# Shaping a nanobody against a nucleotidyltransferase domain

The target is a nucleotidyltransferase domain-containing protein from Gammaproteobacteria.

Target sequence: MSISHSQSTAETSSANLALARQIIFDKFKGYSVQVYLFGSHARGNARPTSDIDVGILPAEPLPIGLLAEVRDALFESTIPVNIDLVNLSQTDESFKQHILQEAIVWFD

Starting nanobody, numbered sequentially rather than by an antibody scheme: EVQLLESGGGEVQPGGSLRLSCAASGFTVSSYQMSWYRQAPGKQREWVSTILRRGSTYYAESVKGRFTISRDNAKNTLYLQMSSLRAEDTAVYYCAAMDPDDTNVPGLYYWGQGTLVTVKP

Structure prediction before any mutation:
Amino acid sequence: MSISHSQSTAETSSANLALARQIIFDKFKGYSVQVYLFGSHARGNARPTSDIDVGILPAEPLPIGLLAEVRDALFESTIPVNIDLVNLSQTDESFKQHILQEAIVWFD
Amino acid sequence: EVQLLESGGGEVQPGGSLRLSCAASGFTVSSYQMSWYRQAPGKQREWVSTILRRGSTYYAESVKGRFTISRDNAKNTLYLQMSSLRAEDTAVYYCAAMDPDDTNVPGLYYWGQGTLVTVKP
């Protein structure tokens, strides 16, 4: 996602978000996966210590272990806050739609 | 084996409060995405609230500001604190758990048996 004015792109609001997005993007290269930021960071009311909530929508089932690898890479990074990575294809439709209502697209 | 057992339901006056509990066994509540759902007679099941593995909480608009989801990891128990209860909150409330790392069966949830909440008219 290119960075320009905040109105024109899914947003990078801090270094933590930018690094998380980059790690997730790199790990999902070669896969057709939509990725969303949701939660307090997407709503614009996050505190510096707020968790980063990320939702994914794979176009097809991911290989066993890939999601764990992404979570491991995020855990081993310098990002000092918790990151939840939620596979939206596995969640209830109502919760998924609630998340997507507020979500910011990171990439597809 | 995964088991979820709800308790804390009962009758309450409008404006009252109840706390529902969901005792979990066979897994650790902090390792799963945990949710509350409810189903009123003749209605489809409705999502109420979710707590993610790392603690972020989400609420349906109809309950936001009145209900609080939480968990006690030492007791392996999920809670729903309900306040300012209204007649439309009358329903059977279900605890649900989903393993976010389970990629074998999309949408698989483990369910409790439910606990009835009745808010008198």

All structures and binding effects here are computed predictions, and experiments could show something different.

## The CDR3 loop and the CDR2 turn

What happens on changing the binder's aspartate 102 to threonine, in CDR3?

Prediction: This is predicted to improve binding. Asp102 only grazes target Gln90, whereas Thr102 makes a backbone hydrogen bond with it. Binder Asn104 gains one too, Val105 settles against target Ser89, and framework Tyr37 hydrogen-bonds to target Asp92. The neutral, branched side chain may help seat the whole loop. This design becomes the running best.

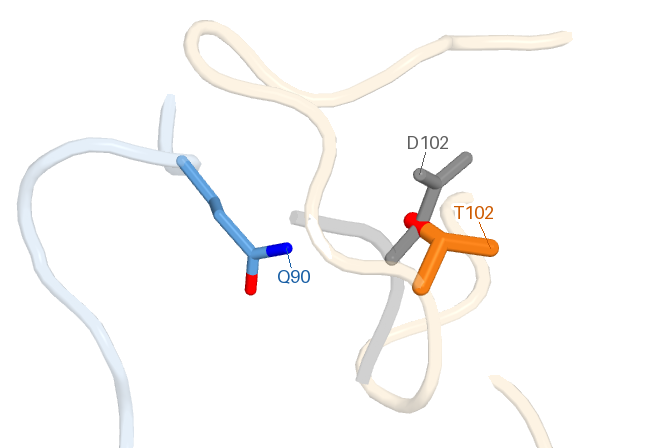
Aspartate 102 to threonine beside target Gln90, with the old side chain gray, the new one orange and the target blue. These views use one predicted model apiece and draw its polar contacts as dashes; the text counts only contacts that most of the models share.

How does glycine 55 to isoleucine fare in CDR2?

Prediction: It should impair binding severely. Either residue only skims target Asp51 and Asp84, yet binder Tyr37 and Thr102 lose their hydrogen bonds and Val105 its packing. The turn may need a backbone shape that glycine adopts more easily.

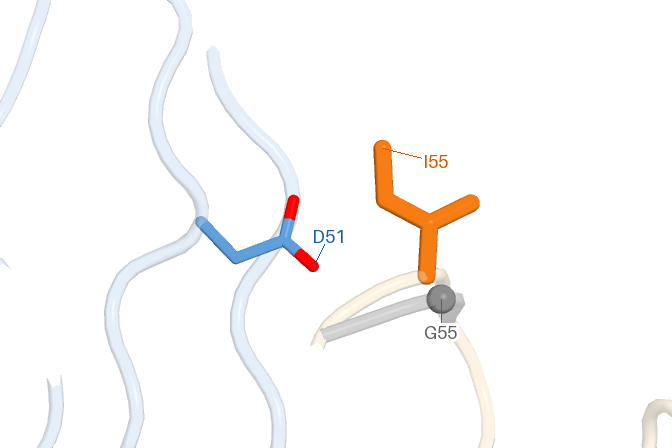
Glycine 55 to isoleucine near target Asp51.

What about leucine 52 to lysine in CDR2, with proline 100 to arginine in CDR3?

Prediction: The pair is expected to impair binding greatly, and no reliable binding pose emerges. In the running best, Leu52 nestles against target Phe38, Asp84, Val86 and Phe95, while Pro100 makes little contact. Burying a charge in that mostly oily patch is a plausible cost, though losing proline's rigidity could also matter.

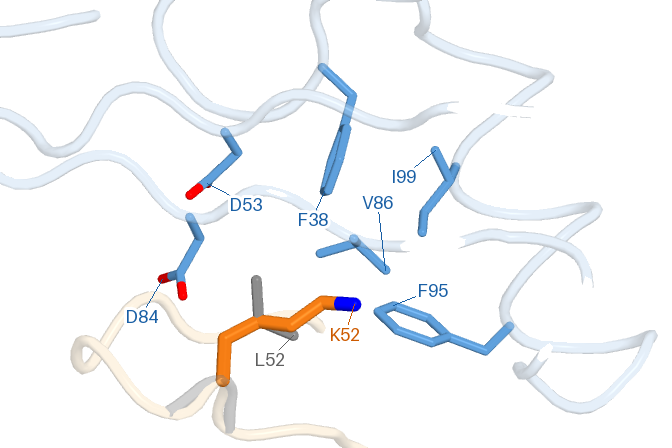
Leucine 52 to lysine, overlaid on the earlier design's pose, among target Phe38, Asp84, Val86 and Phe95.

What follows from arginine 54 to asparagine in CDR2 and valine 105 to alanine in CDR3?

Prediction: Modelled binding is strongly impaired, and the nanobody's placement becomes uncertain. Arg54 lies against target Asn82 and Asp84, with a backbone hydrogen bond to the latter, and Val105 meets target Ser89. Shorter side chains may give up packing at either site.

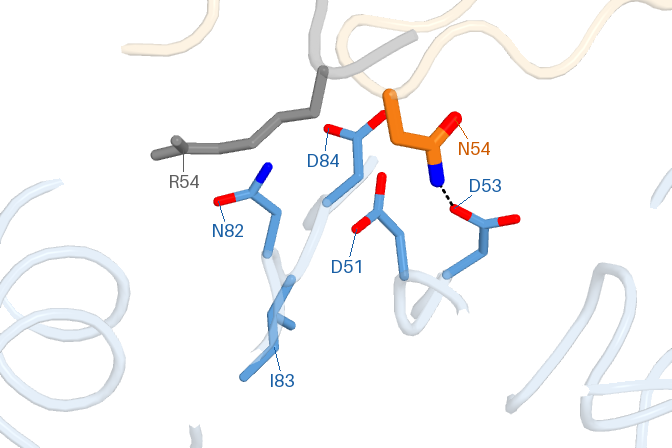
Arginine 54 to asparagine near target Asp51, Asn82 and Asp84.

And arginine 54 to serine with serine 56 to arginine, both in CDR2?

Prediction: This swap is predicted to impair binding sharply, leaving no dependable pose. Besides altering Arg54's contacts, it removes the Ser56 hydroxyl from a position that hydrogen-bonds to target Asp51 and Asp53. Arginine suits their charge but may be too bulky there, although this trial alone cannot separate the two replacements.

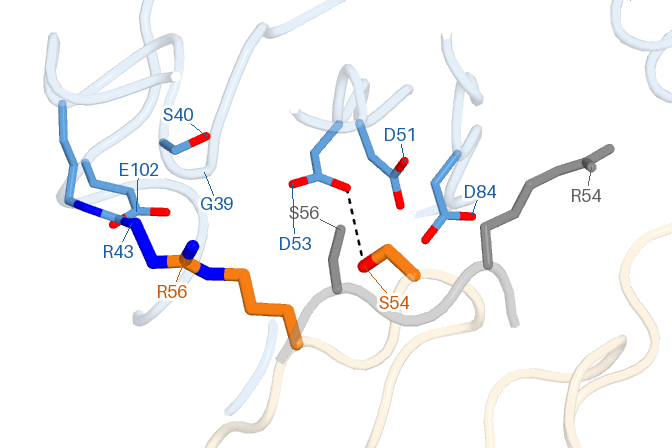
Arginine 54 to serine and serine 56 to arginine around target Asp51, Asp53 and Asp84.

## Along CDR3 and across to binder Tyr58

What does threonine 103 to valine do in CDR3?

Prediction: Despite their similar shapes, the replacement is expected to impair binding heavily. Thr103 rests on target Ile64, while valine only brushes it and its neighbours. Binder Tyr37 and Asn104 lose hydrogen bonds, and Val105 leaves target Ser89. Threonine's hydroxyl may help maintain the loop's shape.

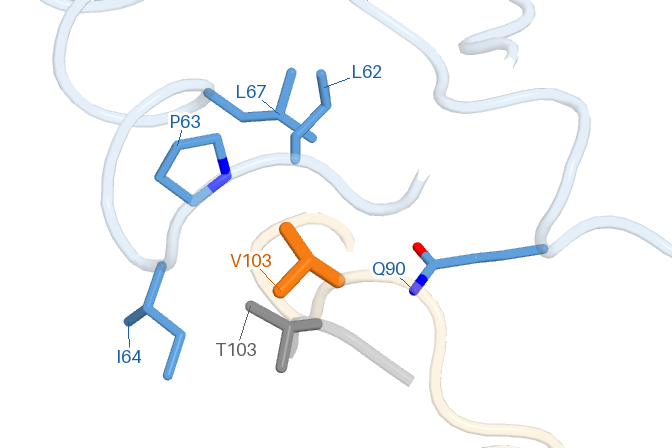
Threonine 103 to valine near target Leu62, Ile64, Leu67 and Gln90.

How about aspartate 101 to asparagine plus tyrosine 109 to aspartate, in the same loop?

Prediction: Together they should impair binding severely, and the complex cannot be placed with confidence. Asp101 forms a salt bridge with target Arg71, which neutral asparagine cannot reproduce. Tyr109 hydrogen-bonds to the backbone of target Asp92, where a short acid might fall short or be repelled. Either could be responsible.

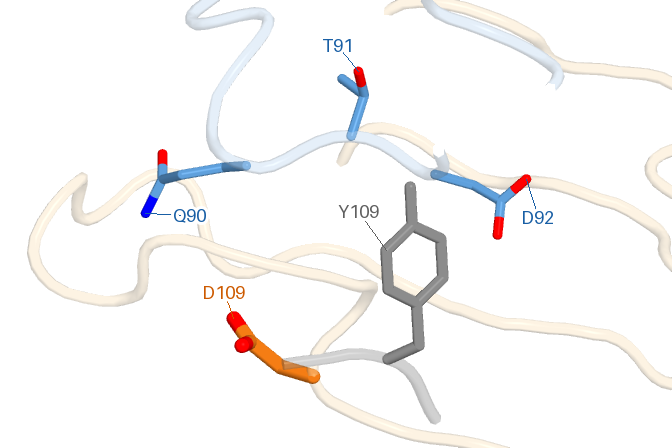
Tyrosine 109 to aspartate beside target Gln90, Thr91 and Asp92.

What comes of tyrosine 58 to aspartate in CDR2?

Prediction: Computed binding is greatly impaired, with no trustworthy pose. Tyr58 touches target Phe38, Gly39, Phe95 and His98 and hydrogen-bonds to Asp53. Aspartate lacks the broad ring and would probably repel that target acid.

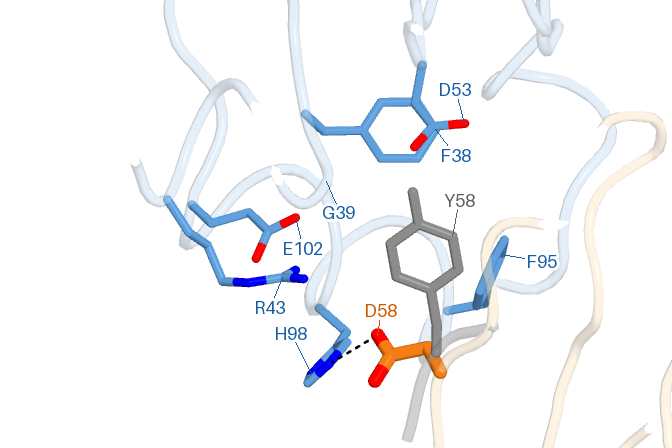
Tyrosine 58 to aspartate among target Phe38, Asp53, Phe95 and His98.

What if CDR3 takes threonine 102 to aspartate and valine 105 to isoleucine?

Prediction: This is predicted to impair binding. Position 102 loses its bond to target Gln90, and position 105 its contact with target Ser89. Binder Tyr37, Thr103 and Asn104 also lose interactions, though Met98 gains target Thr91. Much of this reverses the first trial, suggesting that aspartate contributes.

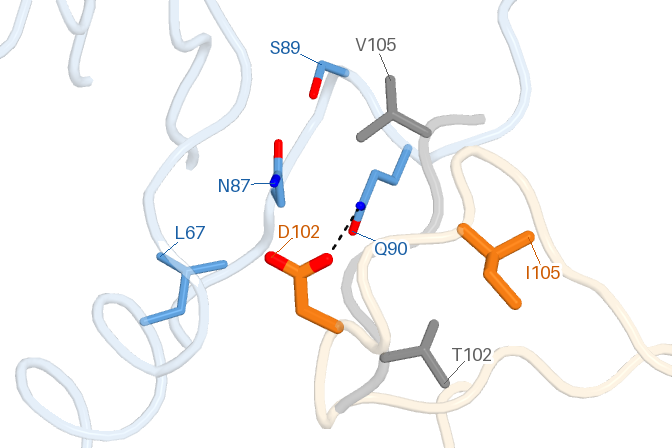
Threonine 102 to aspartate and valine 105 to isoleucine near target Ser89 and Gln90.

How does tyrosine 109 to tryptophan fare near the end of CDR3?

Prediction: It is expected to impair binding strongly, and no convincing pose results. Tryptophan is still aromatic, but it is larger and has no hydroxyl, so it probably cannot reproduce tyrosine's bond to the backbone of target Asp92.

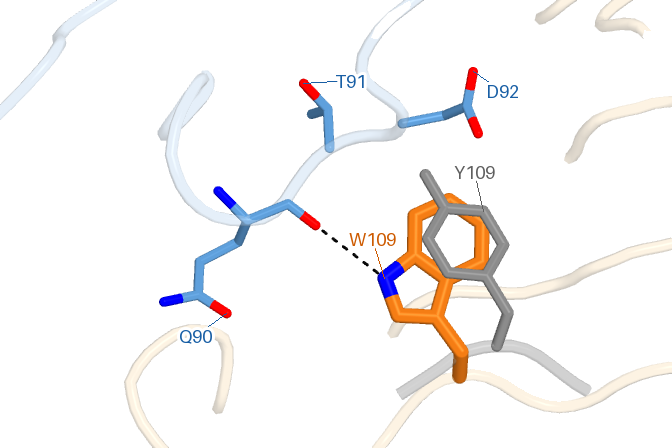
Tyrosine 109 to tryptophan beside target Gln90, Thr91 and Asp92.

## CDR1 and its neighbouring loops

What is the effect of glutamine 33 to tryptophan in CDR1, with threonine 50 to leucine in CDR2?

Prediction: The combination should impair binding severely, leaving the docking uncertain. Gln33 sits loosely by target Val86, Thr91 and Phe95, and Thr50 already contacts that Phe95. Enlarging both may overfill the space.

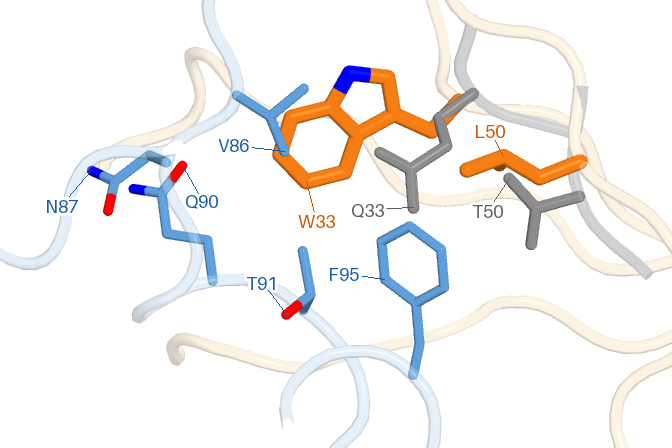
Glutamine 33 to tryptophan and threonine 50 to leucine near target Val86, Thr91 and Phe95.

What about glutamine 33 to phenylalanine, with asparagine 104 to glutamate in CDR3?

Prediction: These replacements are predicted to improve binding. Phe33 presses against target Val86 and Thr91, while Glu104 keeps the backbone hydrogen bond to target Gln90. Binder Tyr58 gains target Ile99, as Leu52 loses target Phe95. The ring plausibly fills a loosely packed spot, but neither replacement is tested alone. Both enter the running best.

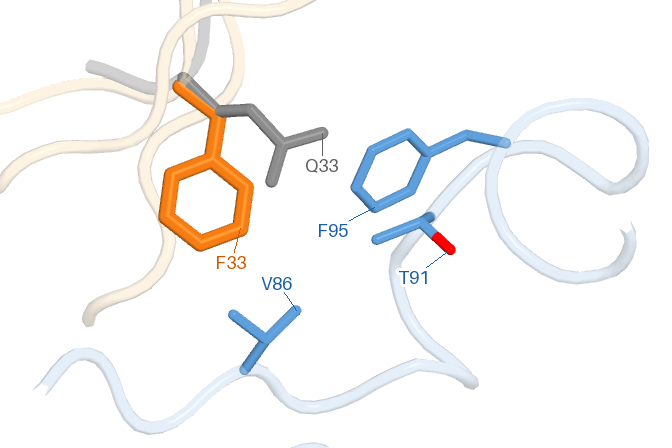
Glutamine 33 to phenylalanine beside target Val86, Thr91 and Phe95.

What does valine 105 to proline do in CDR3?

Prediction: Modelled binding is sharply impaired. Valine leans on target Ser89, whereas proline makes no lasting contact. Its constrained backbone may add to the cost.

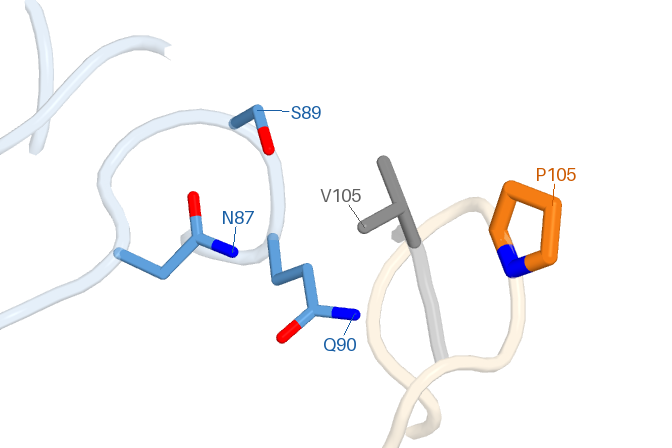
Valine 105 to proline near target Asn87, Ser89 and Gln90.

How does CDR2 respond to arginine 53 to leucine and arginine 54 to serine?

Prediction: The pair is expected to improve binding. Leu53 hardly touches the target but removes a positive charge close to target Arg71. Ser54 retains contact with target Asn82 and the backbone bond to Asp84, adding hydrogen bonds to Asp51 and Asp84. Less repulsion and a better polar fit may both help, and both replacements join the running best. Since serine is accommodated here, Arg56 looks the likelier problem in the earlier swap.

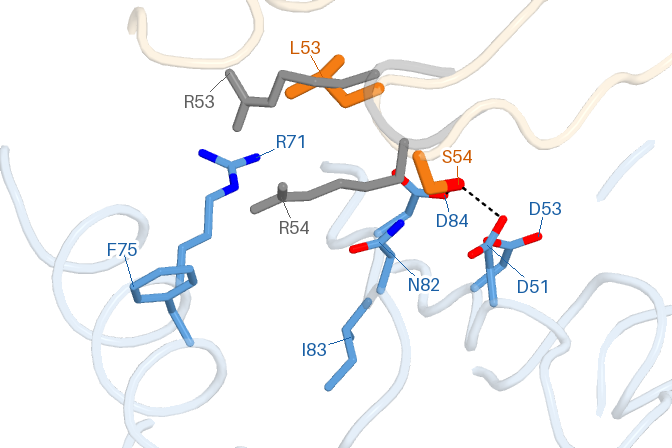
Arginine 53 to leucine and arginine 54 to serine around target Asp51, Arg71, Asn82 and Asp84.

## The CDR3 flanks and the aromatic contacts

What follows from proline 106 to glycine and leucine 108 to alanine in CDR3?

Prediction: They should impair binding. Neither position has much target contact before or after. However, binder Phe33, which in the running best meets target Thr91 and Phe95, shifts to Val86, and Tyr37 loses its bond to target Asp92. A looser loop could explain these indirect effects.

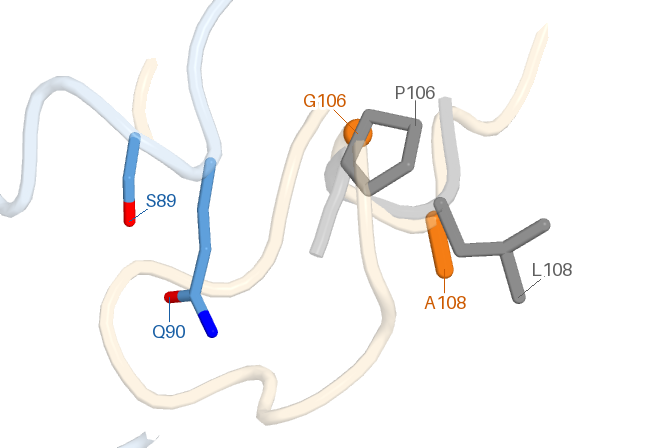
Proline 106 to glycine and leucine 108 to alanine near target Ser89 and Gln90.

And serine 54 to asparagine with tyrosine 58 to glycine, in CDR2?

Prediction: This is predicted to impair binding greatly, with no reliable placement. Glycine removes the ring that contacts target Phe38, Gly39, Phe95 and Ile99, along with its bond to Asp53. Asparagine may also disturb serine's bonds to target Asp51 and Asp84.

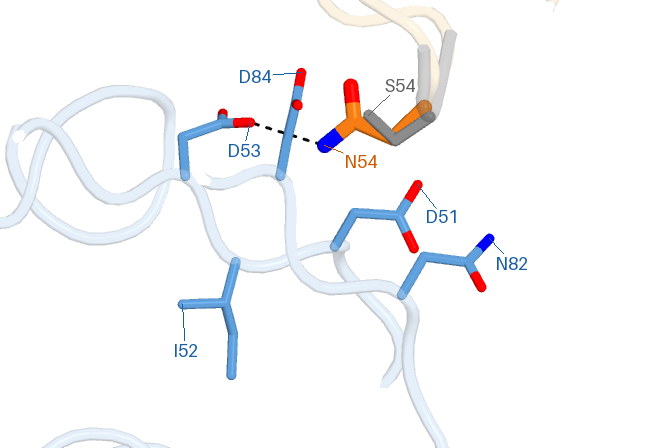
Serine 54 to asparagine among target Asp51, Asn82 and Asp84.

What comes of tyrosine 58 to isoleucine, with methionine 98 to threonine in CDR3?

Prediction: Computed binding is heavily impaired. Ile58 reaches target Phe95, His98 and Ile99 but loses Phe38, Gly39 and the Asp53 bond. Thr98 gives up methionine's contact with target Gln90, while binder Phe33 shifts and Tyr37 loses its hydrogen bond. Hydrophobicity alone may not suffice at 58, though Thr98 could share the blame.

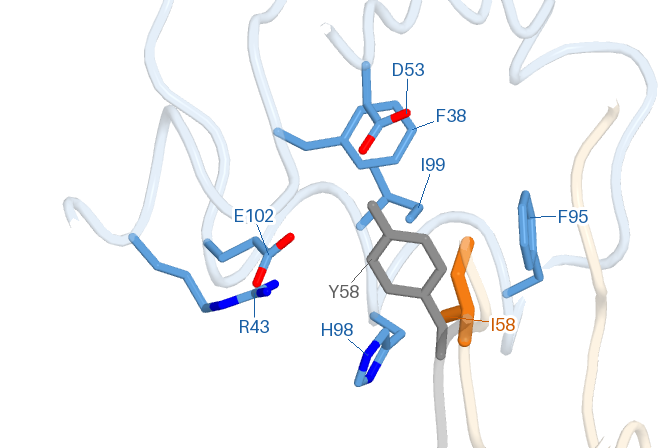
Tyrosine 58 to isoleucine among target Phe38, Asp53, Phe95, His98 and Ile99.

How do phenylalanine 33 to proline in CDR1 and threonine 102 to serine in CDR3 fare?

Prediction: They are expected to impair binding severely. Ser102 keeps the backbone bond to target Gln90, but Pro33 loses target Thr91 and Phe95, making it the likelier cause. Other contacts rearrange: binder Ser54 trades a bond to target Asp51 for one to Asp53, binder Tyr58 gains one to target Glu102, and binder Tyr37 loses its bond.

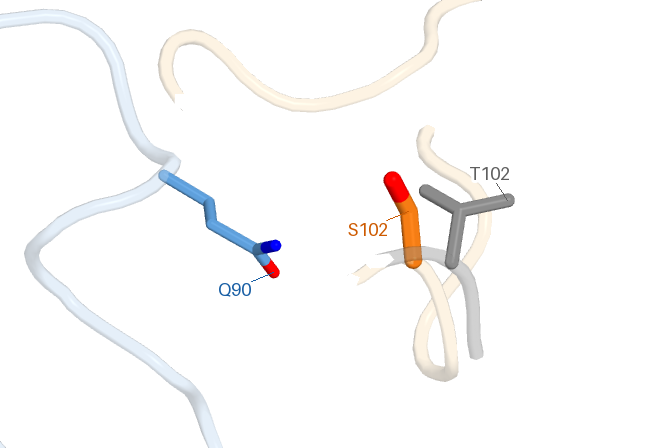
Threonine 102 to serine beside target Gln90.

## The whole interface

The overall best design carries Phe33, Leu53, Ser54, Thr102 and Glu104. Together, these replacements are predicted to improve binding greatly over the start, with a confidently modelled interface.

Final sequence: EVQLLESGGGEVQPGGSLRLSCAASGFTVSSYFMSWYRQAPGKQREWVSTILLSGSTYYAESVKGRFTISRDNAKNTLYLQMSSLRAEDTAVYYCAAMDPDTTEVPGLYYWGQGTLVTVKP

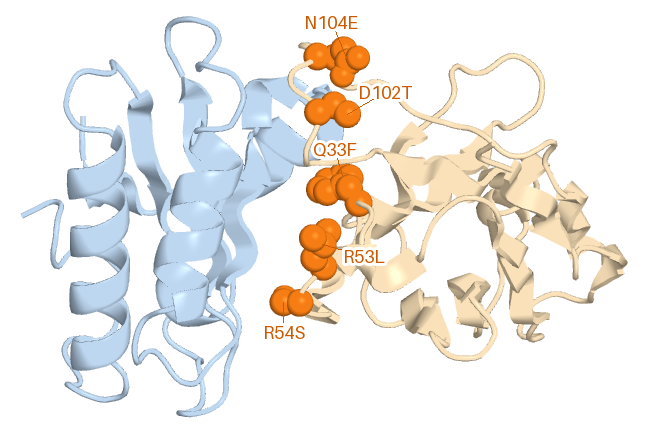
The final complex, with the target pale blue, the binder pale orange and side chains that differ from the start as orange spheres.

The predictions favor close, largely hydrophobic packing over target Phe38, Val86 and Phe95, supplied by binder Phe33, Trp47, Thr50, Leu52 and Tyr58. Beside that patch, target Asp51, Asp53 and Asp84 suit hydroxyl groups from binder Ser54, Ser56 and Tyr58, with glycine kept at 55. Near target Arg71, the favored binder has an acid at 101 and a neutral residue at 53.

Along target Ser89 to Asp92, the predictions favor backbone hydrogen bonds at binder positions 102, 104 and 107, packing from Met98 and Val105, and hydrogen bonds from Tyr37 and Tyr109, with Thr103 resting on target Ile64. They argue against charge at binder 52 or 58, aspartate at 102, bulk at 55 or 56, enlarging 33 and 50 together, and disturbing the shape of CDR3, where even conservative replacements can be costly.